# Substitutions in a minibinder against an SCP domain

The surface this binder covers has an exposed strand at its centre, a helix on one side and a loop bearing proline and phenylalanine on the other. It belongs to an SCP domain-containing protein from a Deltaproteobacteria bacterium.

Target sequence: MTNFSPMRRLLTIALLLAGSACGFGSDGASGSGTPEPTPPGEPQVWLDTQNAVRHRAQPPPVPALADFTWSSAAAAVAQDWANRCTYQHNAGRGNRGENIAASAPPGSTIADTVNAWAGEASFYDHAKNSCDAGQDCGHYTQIVWRDSVRAGCARQTCTINSPFGAQNPNWDFWVCDYEPPGNVIGQRPY

Starting 63-residue minibinder: MIKSIKFKNKKKNDDFLAFRLESRENDSQIYILVFRKDKKYFLGFVKDRETLKKIAEELFEKI

Predicted complex (target, then binder):
């Protein structure tokens, strides 16, 4: 499930053509080492529920996993994607990992969603870095990925494209994006 | 939770629905669905058995 885009190599062309003005926004406002404040409300619930999973990971990580902090950039990407109400991974998410889920009818909680992802721990063998046959463990391993340090998440209540069929047309689409991306093929999450 | 019931769609051999139950902190239950439809995997969840039954009946015609 981990996806790393080869498109990052193309930055060279932009540097050659752009001259010297770095006007847009990519700048060093990224006092990068300083976490963003977490907005109150759902962002804090997203972080608290996923950080609880990181705290209880088995076997216990040594050293302990850092808590996720919020990324407003990742959250904006996640929200824009959720708004499209099409259940698939966002190929345009950039250098980010991603967890998605769907639920019906609308009205499930963030905790329900995180618990659905984290429940994959019961199928995951950390020593072998393997998942039981027929299961998917990549949502859990992304949540407990050591090198992922920020998350940004969103939900959208959708009325089109329901994966649950025409009798359940209204559904919630849940999207979290993670920076840096986890789930590098062949690596354990910690 | 370990209960897994697999429904197959007779019109599309590779489509299936499986679910497991998980307890919430308030002791209520939630159904975690892993299903394949039209060569796509979905992770979903629903909070009640009747919603699960309707999904299975509509999308996965009982075998």
């Amino acid at each position: 499930m981990t996806n790393f885009s080869p498109m990052r190599r193309l930055l060279t062309i932009a540097l050659l053509l752009a001259g010297s003005a770095c006007g847009f926004g990519s700048d060093g406002a990224s006092g990068s080492g300083t976490p963003e404040p977490t907005p109150p409300g759902e962002p804090q619930v997203w972080l608290d529920t996923q950080n609880a999973v990181r705290h209880r990971a088995q076997p216990p990580p040594v050293p302990a996993l850092a808590d996720f902090t919020w990324s407003s950039a990742a959250a904006a990407v996640a929200q824009d994607w959720a708004n499209r109400c099409t259940y698939q991974h966002n190929a345009g998410r950039g250098n980010r990992g991603e967890n998605i889920a769907a639920s019906a009818p609308p009205g499930s909680t963030i905790a329900d969603t995180v618990n659905a992802w984290a429940g994959e721990a019961s199928f995951y063998d950390h020593a072998k870095n393997s998942c039981d046959a027929g299961q998917d463990c990549g949502h859990y391993t992304q949540i407990v990925w050591r090198d992922s340090v920020r998350a940004g998440c969103a939900r959208q209540t959708c009325t089109i494209n329901s994966p649950f069929g025409a009798q359940n047309p209204n559904w919630d689409f849940w999207v979290c994006d993670y920076e840096p991306p986890g789930n590098v093929i062949g690596q354990r999450p910690y | 939770m370990i209960k897994s019931i697999k429904f197959k769609n007779k019109k599309k051999n590779d489509d299936f629905l499986a679910f497991r139950l998980e307890s919430r902190e308030n002791d209520s239950q939630i159904y975690i669905l892993v299903f394949r439809k039209d060569k796509k995997y979905f992770l979903g969840f629903v909070k009640d058995r009747e919603t699960l039954k309707k999904i299975a009946e509509e999308l996965f015609e009982k075998i």

All structures and binding outcomes here are computed, and none has been measured. Each step alters the parent, meaning the best design so far.

At the start, the binder's fourth strand pairs with target A102 and A104 through the backbones of L43 and F45. Its second and third strands reach the target helix around D112 and A116, while its third strand and helix meet the target loop around F164.

## R24Q/F42W

What does R24Q/F42W do? Predicted affinity is far lower. In the parent, R24 forms a salt bridge with target D112, and F42 lies against target Y87 and P163. Glutamine lacks the charge and tryptophan needs more room, but the variant cannot be placed reliably, so either could be responsible.

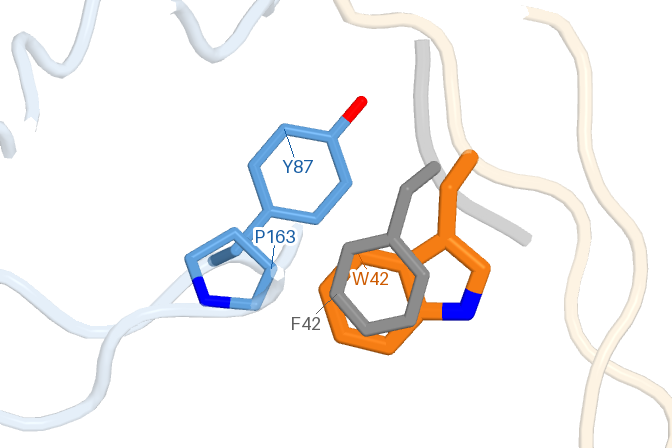
F42W beside target Y87 and P163, with the old side chain gray, the new one orange and target residues blue. Here and below, any dashes link polar atoms that lie close in one sampled model; the text counts only contacts that most of the models share.

## R20K/F42K/E58D

How does R20K/F42K/E58D fare? Predicted binding is greatly reduced, with no dependable bound structure. The parent's R20 hydrogen-bonds to the backbone of target A116, and its E58 to that of target A166 and Q167. Shorter replacements may not reach, while lysine at 42 puts charge into a hydrophobic contact.

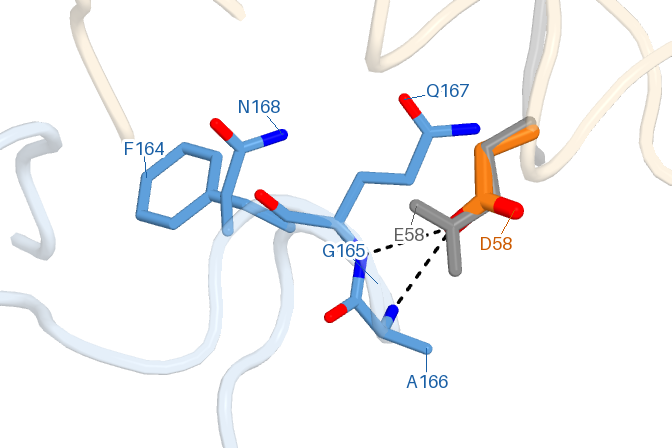
E58D beside target residues F164 to N168.

## I30V/K47F

What follows from I30V/K47F? The design is much less likely to bind, by the model. The parent's I30 rests on target D112, and its loop residue K47 hydrogen-bonds to the backbone of target G107. Valine offers less surface and a phenylalanine side chain cannot donate that bond, though the new arrangement is uncertain.

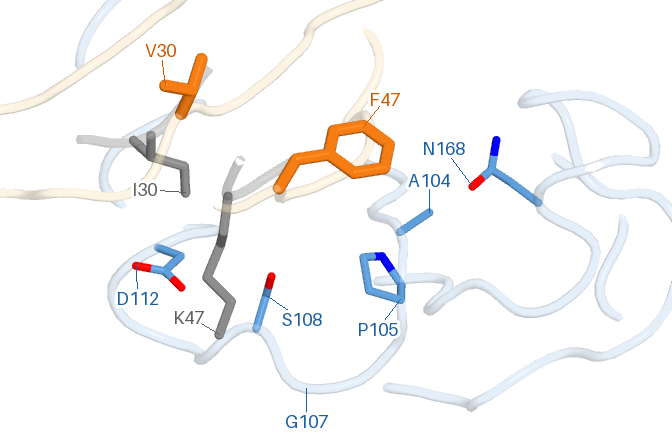
K47F and I30V, overlaid on the parent's pose, near target G107, S108 and D112.

## R24N/F45D/E58M

And R24N/F45D/E58M? The predicted effect is strongly negative, and no clear binding mode emerges. Binder F45 sits between the target's strand and helix, among S103, D112, A116 and W174. Aspartate there would plausibly repel D112, although the other substitutions also remove charged groups that bond to the target.

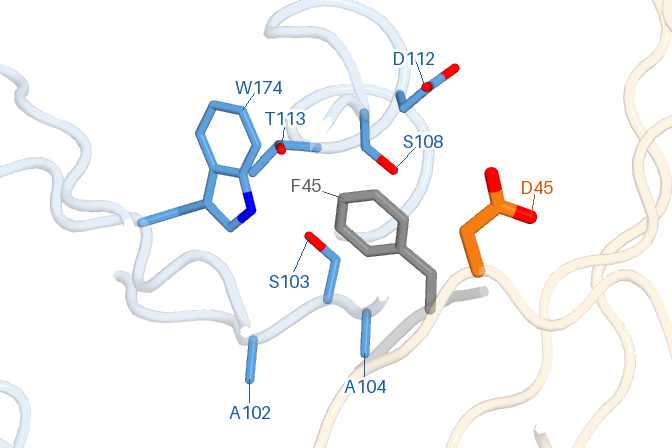
F45D, overlaid on the parent's pose, among target S103, D112, T113 and W174.

## R20L/F45I/I55L

What about three aliphatic replacements, R20L/F45I/I55L? Predicted affinity is much lower, and the placement is unreliable. Isoleucine may fill the F45 site poorly, leucine cannot make R20's hydrogen bond, and reshaping I55 in the binder's helix could disturb its fit against target F164.

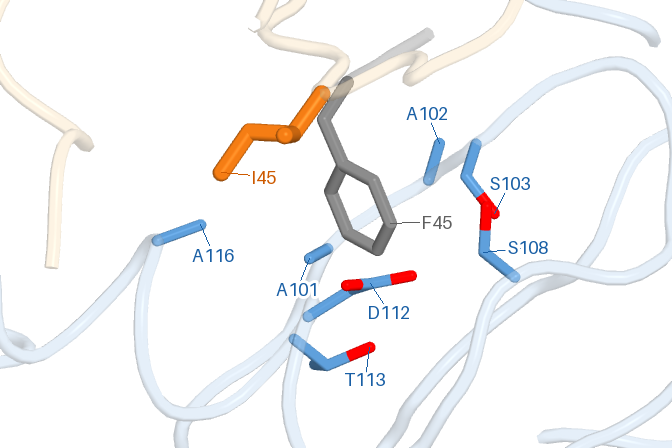
F45I, overlaid on the parent's pose, among target S103, D112 and A116.

## E22K/L59I

Where does E22K/L59I lead? Predicted binding is sharply reduced. The parent's E22 only grazes target G119, while L59, on the helix, meets target F164 and G165. Charge reversal or a β-branched residue less suited to a helix might matter, but without a trustworthy complex the cause stays open.

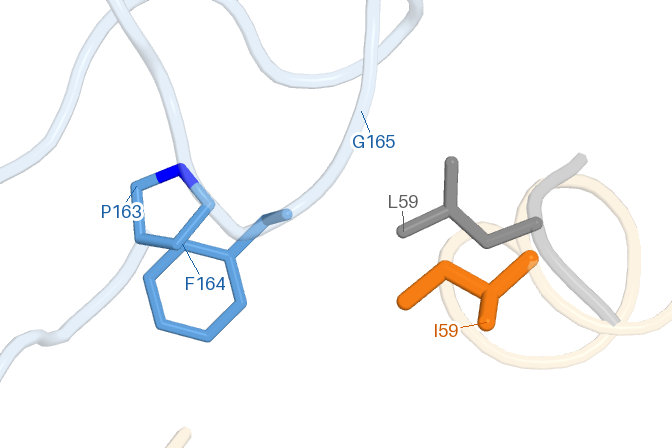
L59I beside target P163, F164 and G165.

## E22D/F35L

What comes of two smaller side chains, E22D/F35L? Predicted affinity is lower. Binder F35 covers target P163 and F164, whereas leucine finds no lasting partner, perhaps for lack of reach. The binder shifts, and the salt bridge to target D112 passes from R24 to K47.

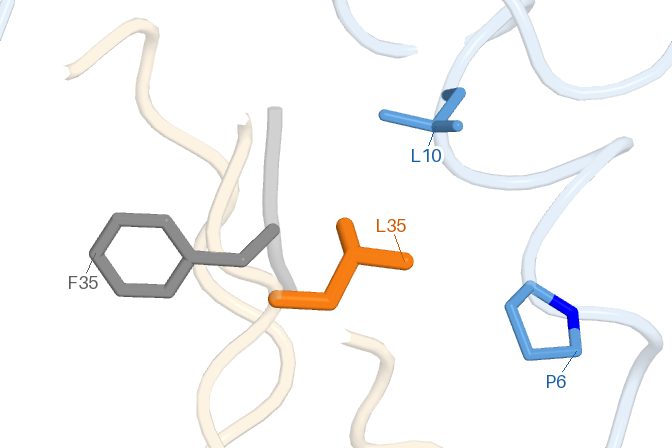
F35L, with the parent overlaid on the new pose and target P6 and L10 drawn.

## F35Y/G44A

What of two larger ones, F35Y/G44A? The predicted effect is negative, with the binder's position unresolved. Tyrosine brings a hydroxyl to the nonpolar contact with target P163 and F164. Binder G44 lies just within reach of target A102 and F164, where an added methyl might crowd the paired strands.

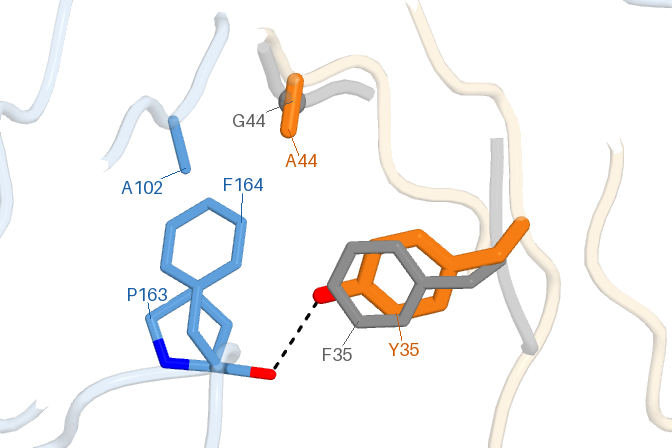
F35Y and G44A near target A102, P163 and F164.

## F42W/E58K

How does F42W/E58K compare? By the model, it is far less likely to bind, and it finds no convincing position. Lysine cannot accept hydrogen bonds from the target loop's backbone as E58 can. Both variants carrying W42 do badly, although neither tests it alone.

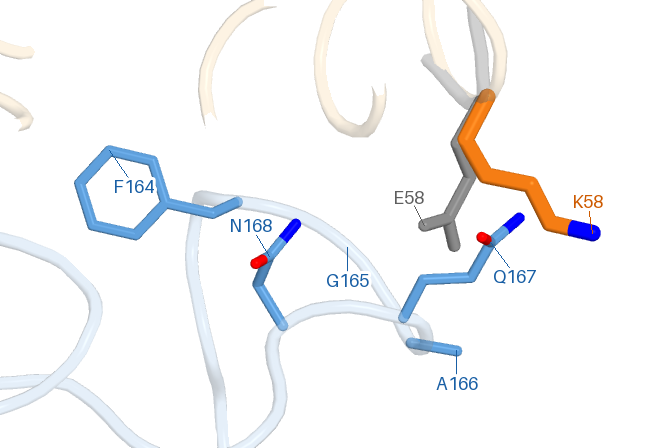
E58K, overlaid on the parent's pose, beside target G165, A166 and Q167.

## K11F/L43F/K54R

What happens with K11F/L43F/K54R? Predicted affinity is far higher, and this becomes the parent. The side chain of binder L43 meets target H139; phenylalanine also reaches target A101, A116 and W117, keeping the backbone bonds to Y87 and A102. The binder shifts and loses R20's hydrogen bond.

Fuller packing between the target's strand and helices is the likeliest explanation, since F11 has no regular contact and R54 only brushes target Q167 and N168. Still, the three substitutions are not separated.

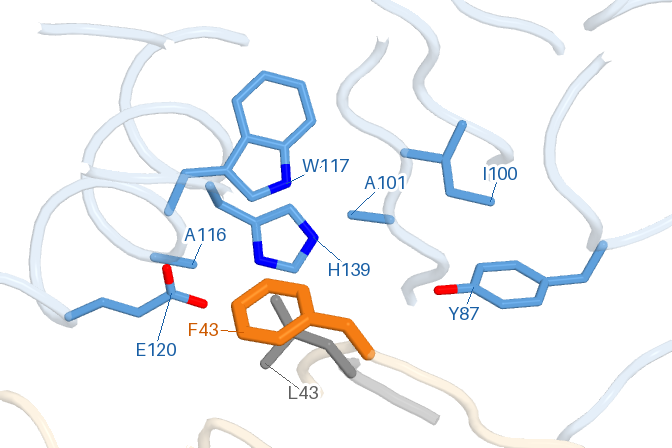
L43F among target A101, A116, W117 and H139.

## R36I/L59A

How does this parent respond to R36I/L59A? Predicted binding is greatly reduced. Alanine gives up L59's contact with target F164 and G165, and the binder moves. Neither residue at 36 engages the target, which points to the lost leucine, though an effect on folding is also possible.

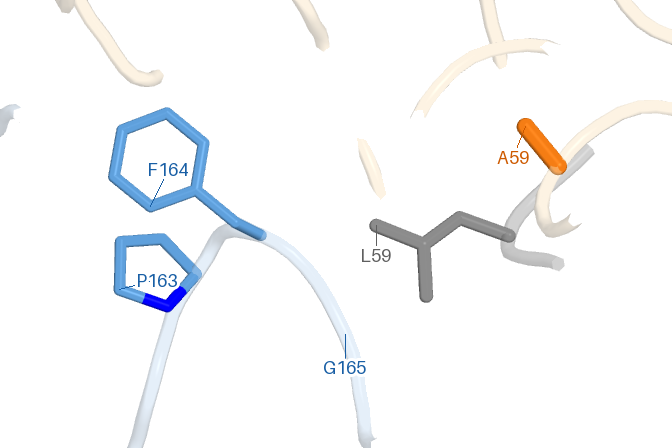
L59A beside target P163, F164 and G165.

## R20A/L33M/F43L

What does R20A/L33M/F43L bring? The predicted effect is strongly negative, leaving no reliable complex. Restoring leucine presumably forfeits F43's wider packing. However, alanine also removes the arginine lying against target F123, and methionine alters a faint contact with target F164.

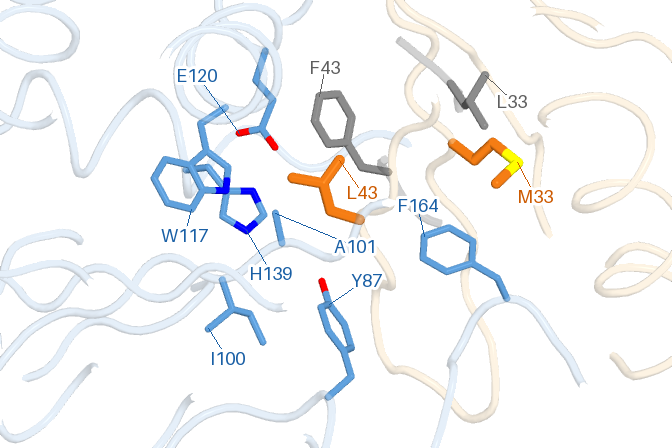
F43L and L33M with target A101, W117, H139 and F164.

## I32V/F42S/E58Q

And I32V/F42S/E58Q? Predicted affinity is lower. Binder V32 still meets target A116, but S42 keeps only target Y87, losing P163. Q58 trades the bonds to the target loop's backbone for one to target N168. A looser hold on that loop may explain the decline.

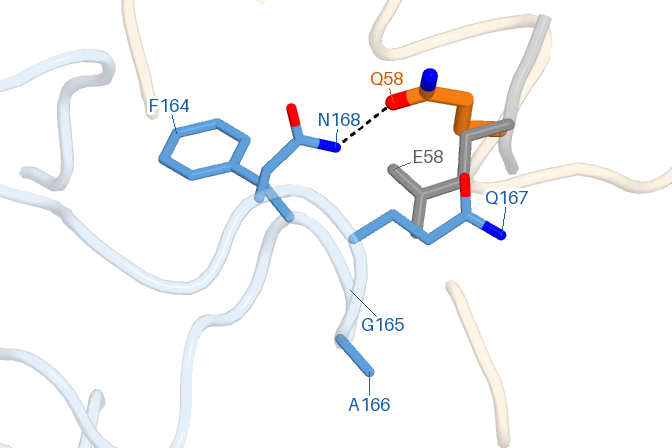
E58Q beside target residues F164 to N168.

## F45L/L59K

What results from F45L/L59K? The design is much less likely to bind, by the model. Binder L45 preserves the strand pairing but loses target S108 and T113, while K59 merely skims the target loop. As the binder shifts, F35 also leaves target P163 and F164. Backbone pairing alone appears insufficient.

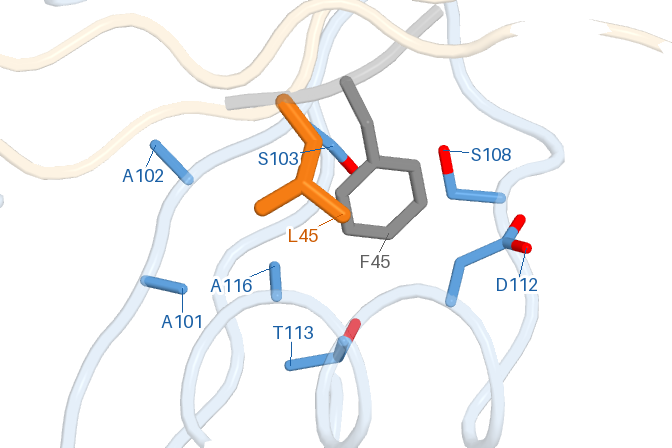
F45L among target S103, S108, D112, T113 and A116.

## E22A/K40A/Y41F

Does E22A/K40A/Y41F make a difference? Predicted binding is reduced. The alanines lose glancing contacts, at 22 with the target helix and at 40 with target Y87, while F41 brushes Y87 as tyrosine does. Such small changes do not readily explain the result.

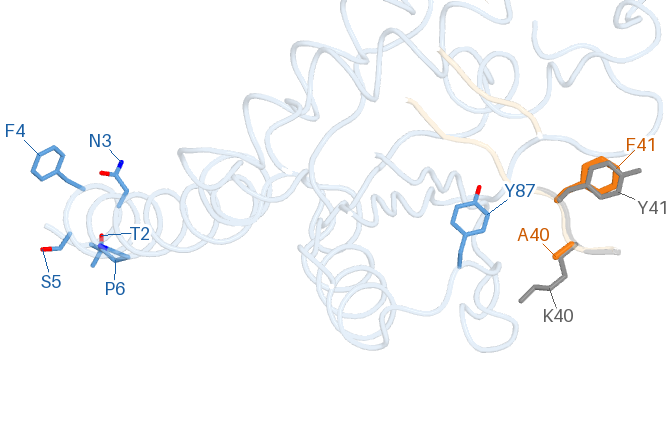
Y41F and K40A with target Y87 and T2 to P6.

## R36Y/F45V/R54Y

How does R36Y/F45V/R54Y turn out? Predicted affinity is far lower, and the bound geometry is uncertain. The parent's R36 and R54 have little or no target contact, so suspicion falls on valine, probably too small to replace the F45 ring.

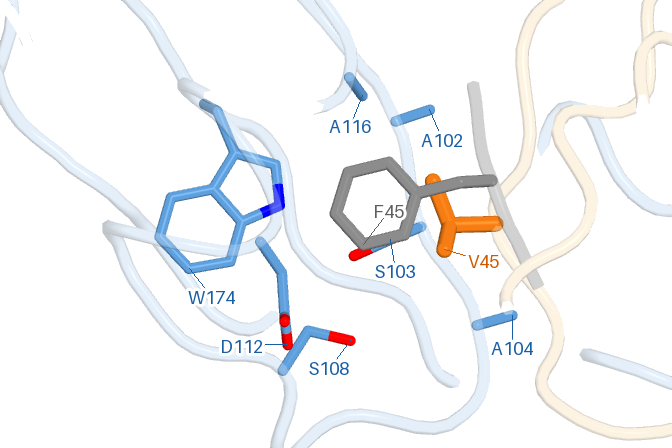
F45V, overlaid on the parent's pose, among target S103, D112, A116 and W174.

## I32V/E58D

What if two side chains each lose a carbon, as in I32V/E58D? Predicted binding is essentially unchanged, and the parent stays. V32 retains target A116, while D58, in a shifted complex, touches only target Q167. E58's hydrogen bonds therefore seem dispensable here, which suggests that serine at 42 is the costlier part of I32V/F42S/E58Q.

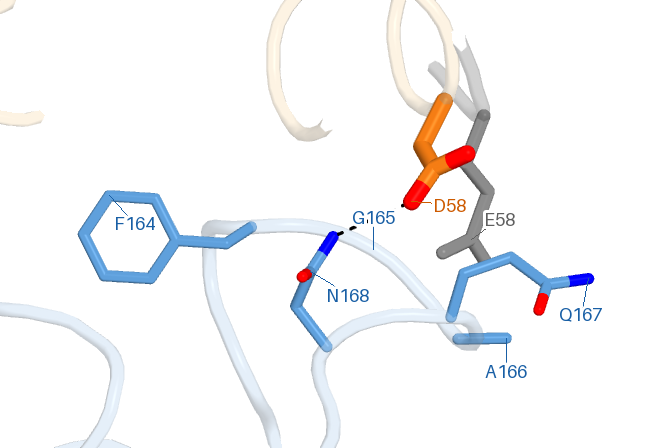
E58D beside target G165, A166, Q167 and N168.

## K8Y/F42V

Where does K8Y/F42V leave the design? Predicted binding is improved, and both substitutions are kept. Binder position 8 has no consistent target contact before or after. V42 meets target Y87 and P163 as phenylalanine does, while L59 loses target G165. Valine's preference for strands may help, but the contacts do not account for the gain.

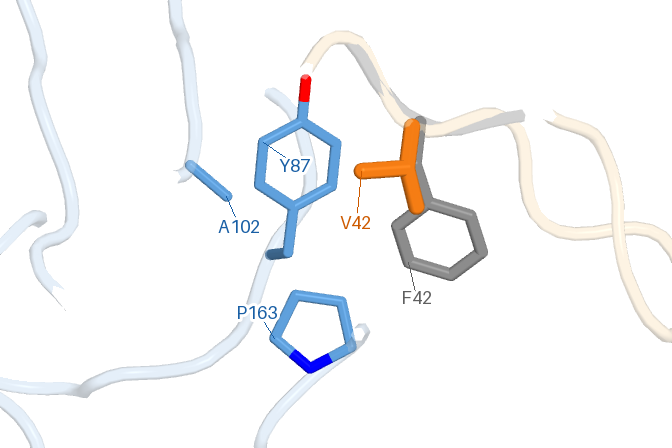
F42V beside target Y87, A102 and P163.

## What this target wants

The best design carries K8Y/K11F/F42V/L43F/K54R, with a confidently modelled interface and far higher predicted affinity than the start.

Final sequence: MIKSIKFYNKFKNDDFLAFRLESRENDSQIYILVFRKDKKYVFGFVKDRETLKRIAEELFEKI

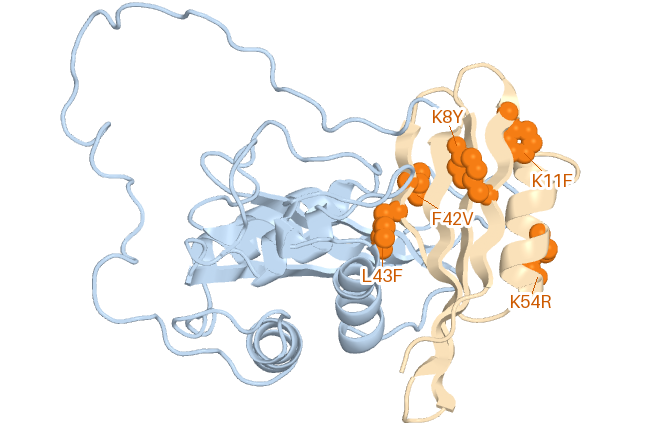
The final complex, with the target pale blue, the binder pale orange and side chains that differ from the start as orange spheres.

The predictions favor a binder strand paired with target A102 and A104, with phenylalanines at 43 and 45 filling the space between the target's strand and helices. At 42 they favor a hydrophobic residue against target Y87 and P163, and valine is large enough. Binder L33, F35, I55 and L59 provide a nonpolar surround for target F164.

Polar contacts appear more flexible. In the best design, K47 forms the salt bridge with target D112, Y41 and R54 hydrogen-bond to target D136 and N168, and E58 bonds to the target loop, although aspartate at 58 is tolerated alongside valine at 32.

Because every step combines substitutions, advice on single positions remains an inference. With that limit, the predictions argue against replacing F35, F43, F45 or L59, and against tryptophan, lysine or serine at 42.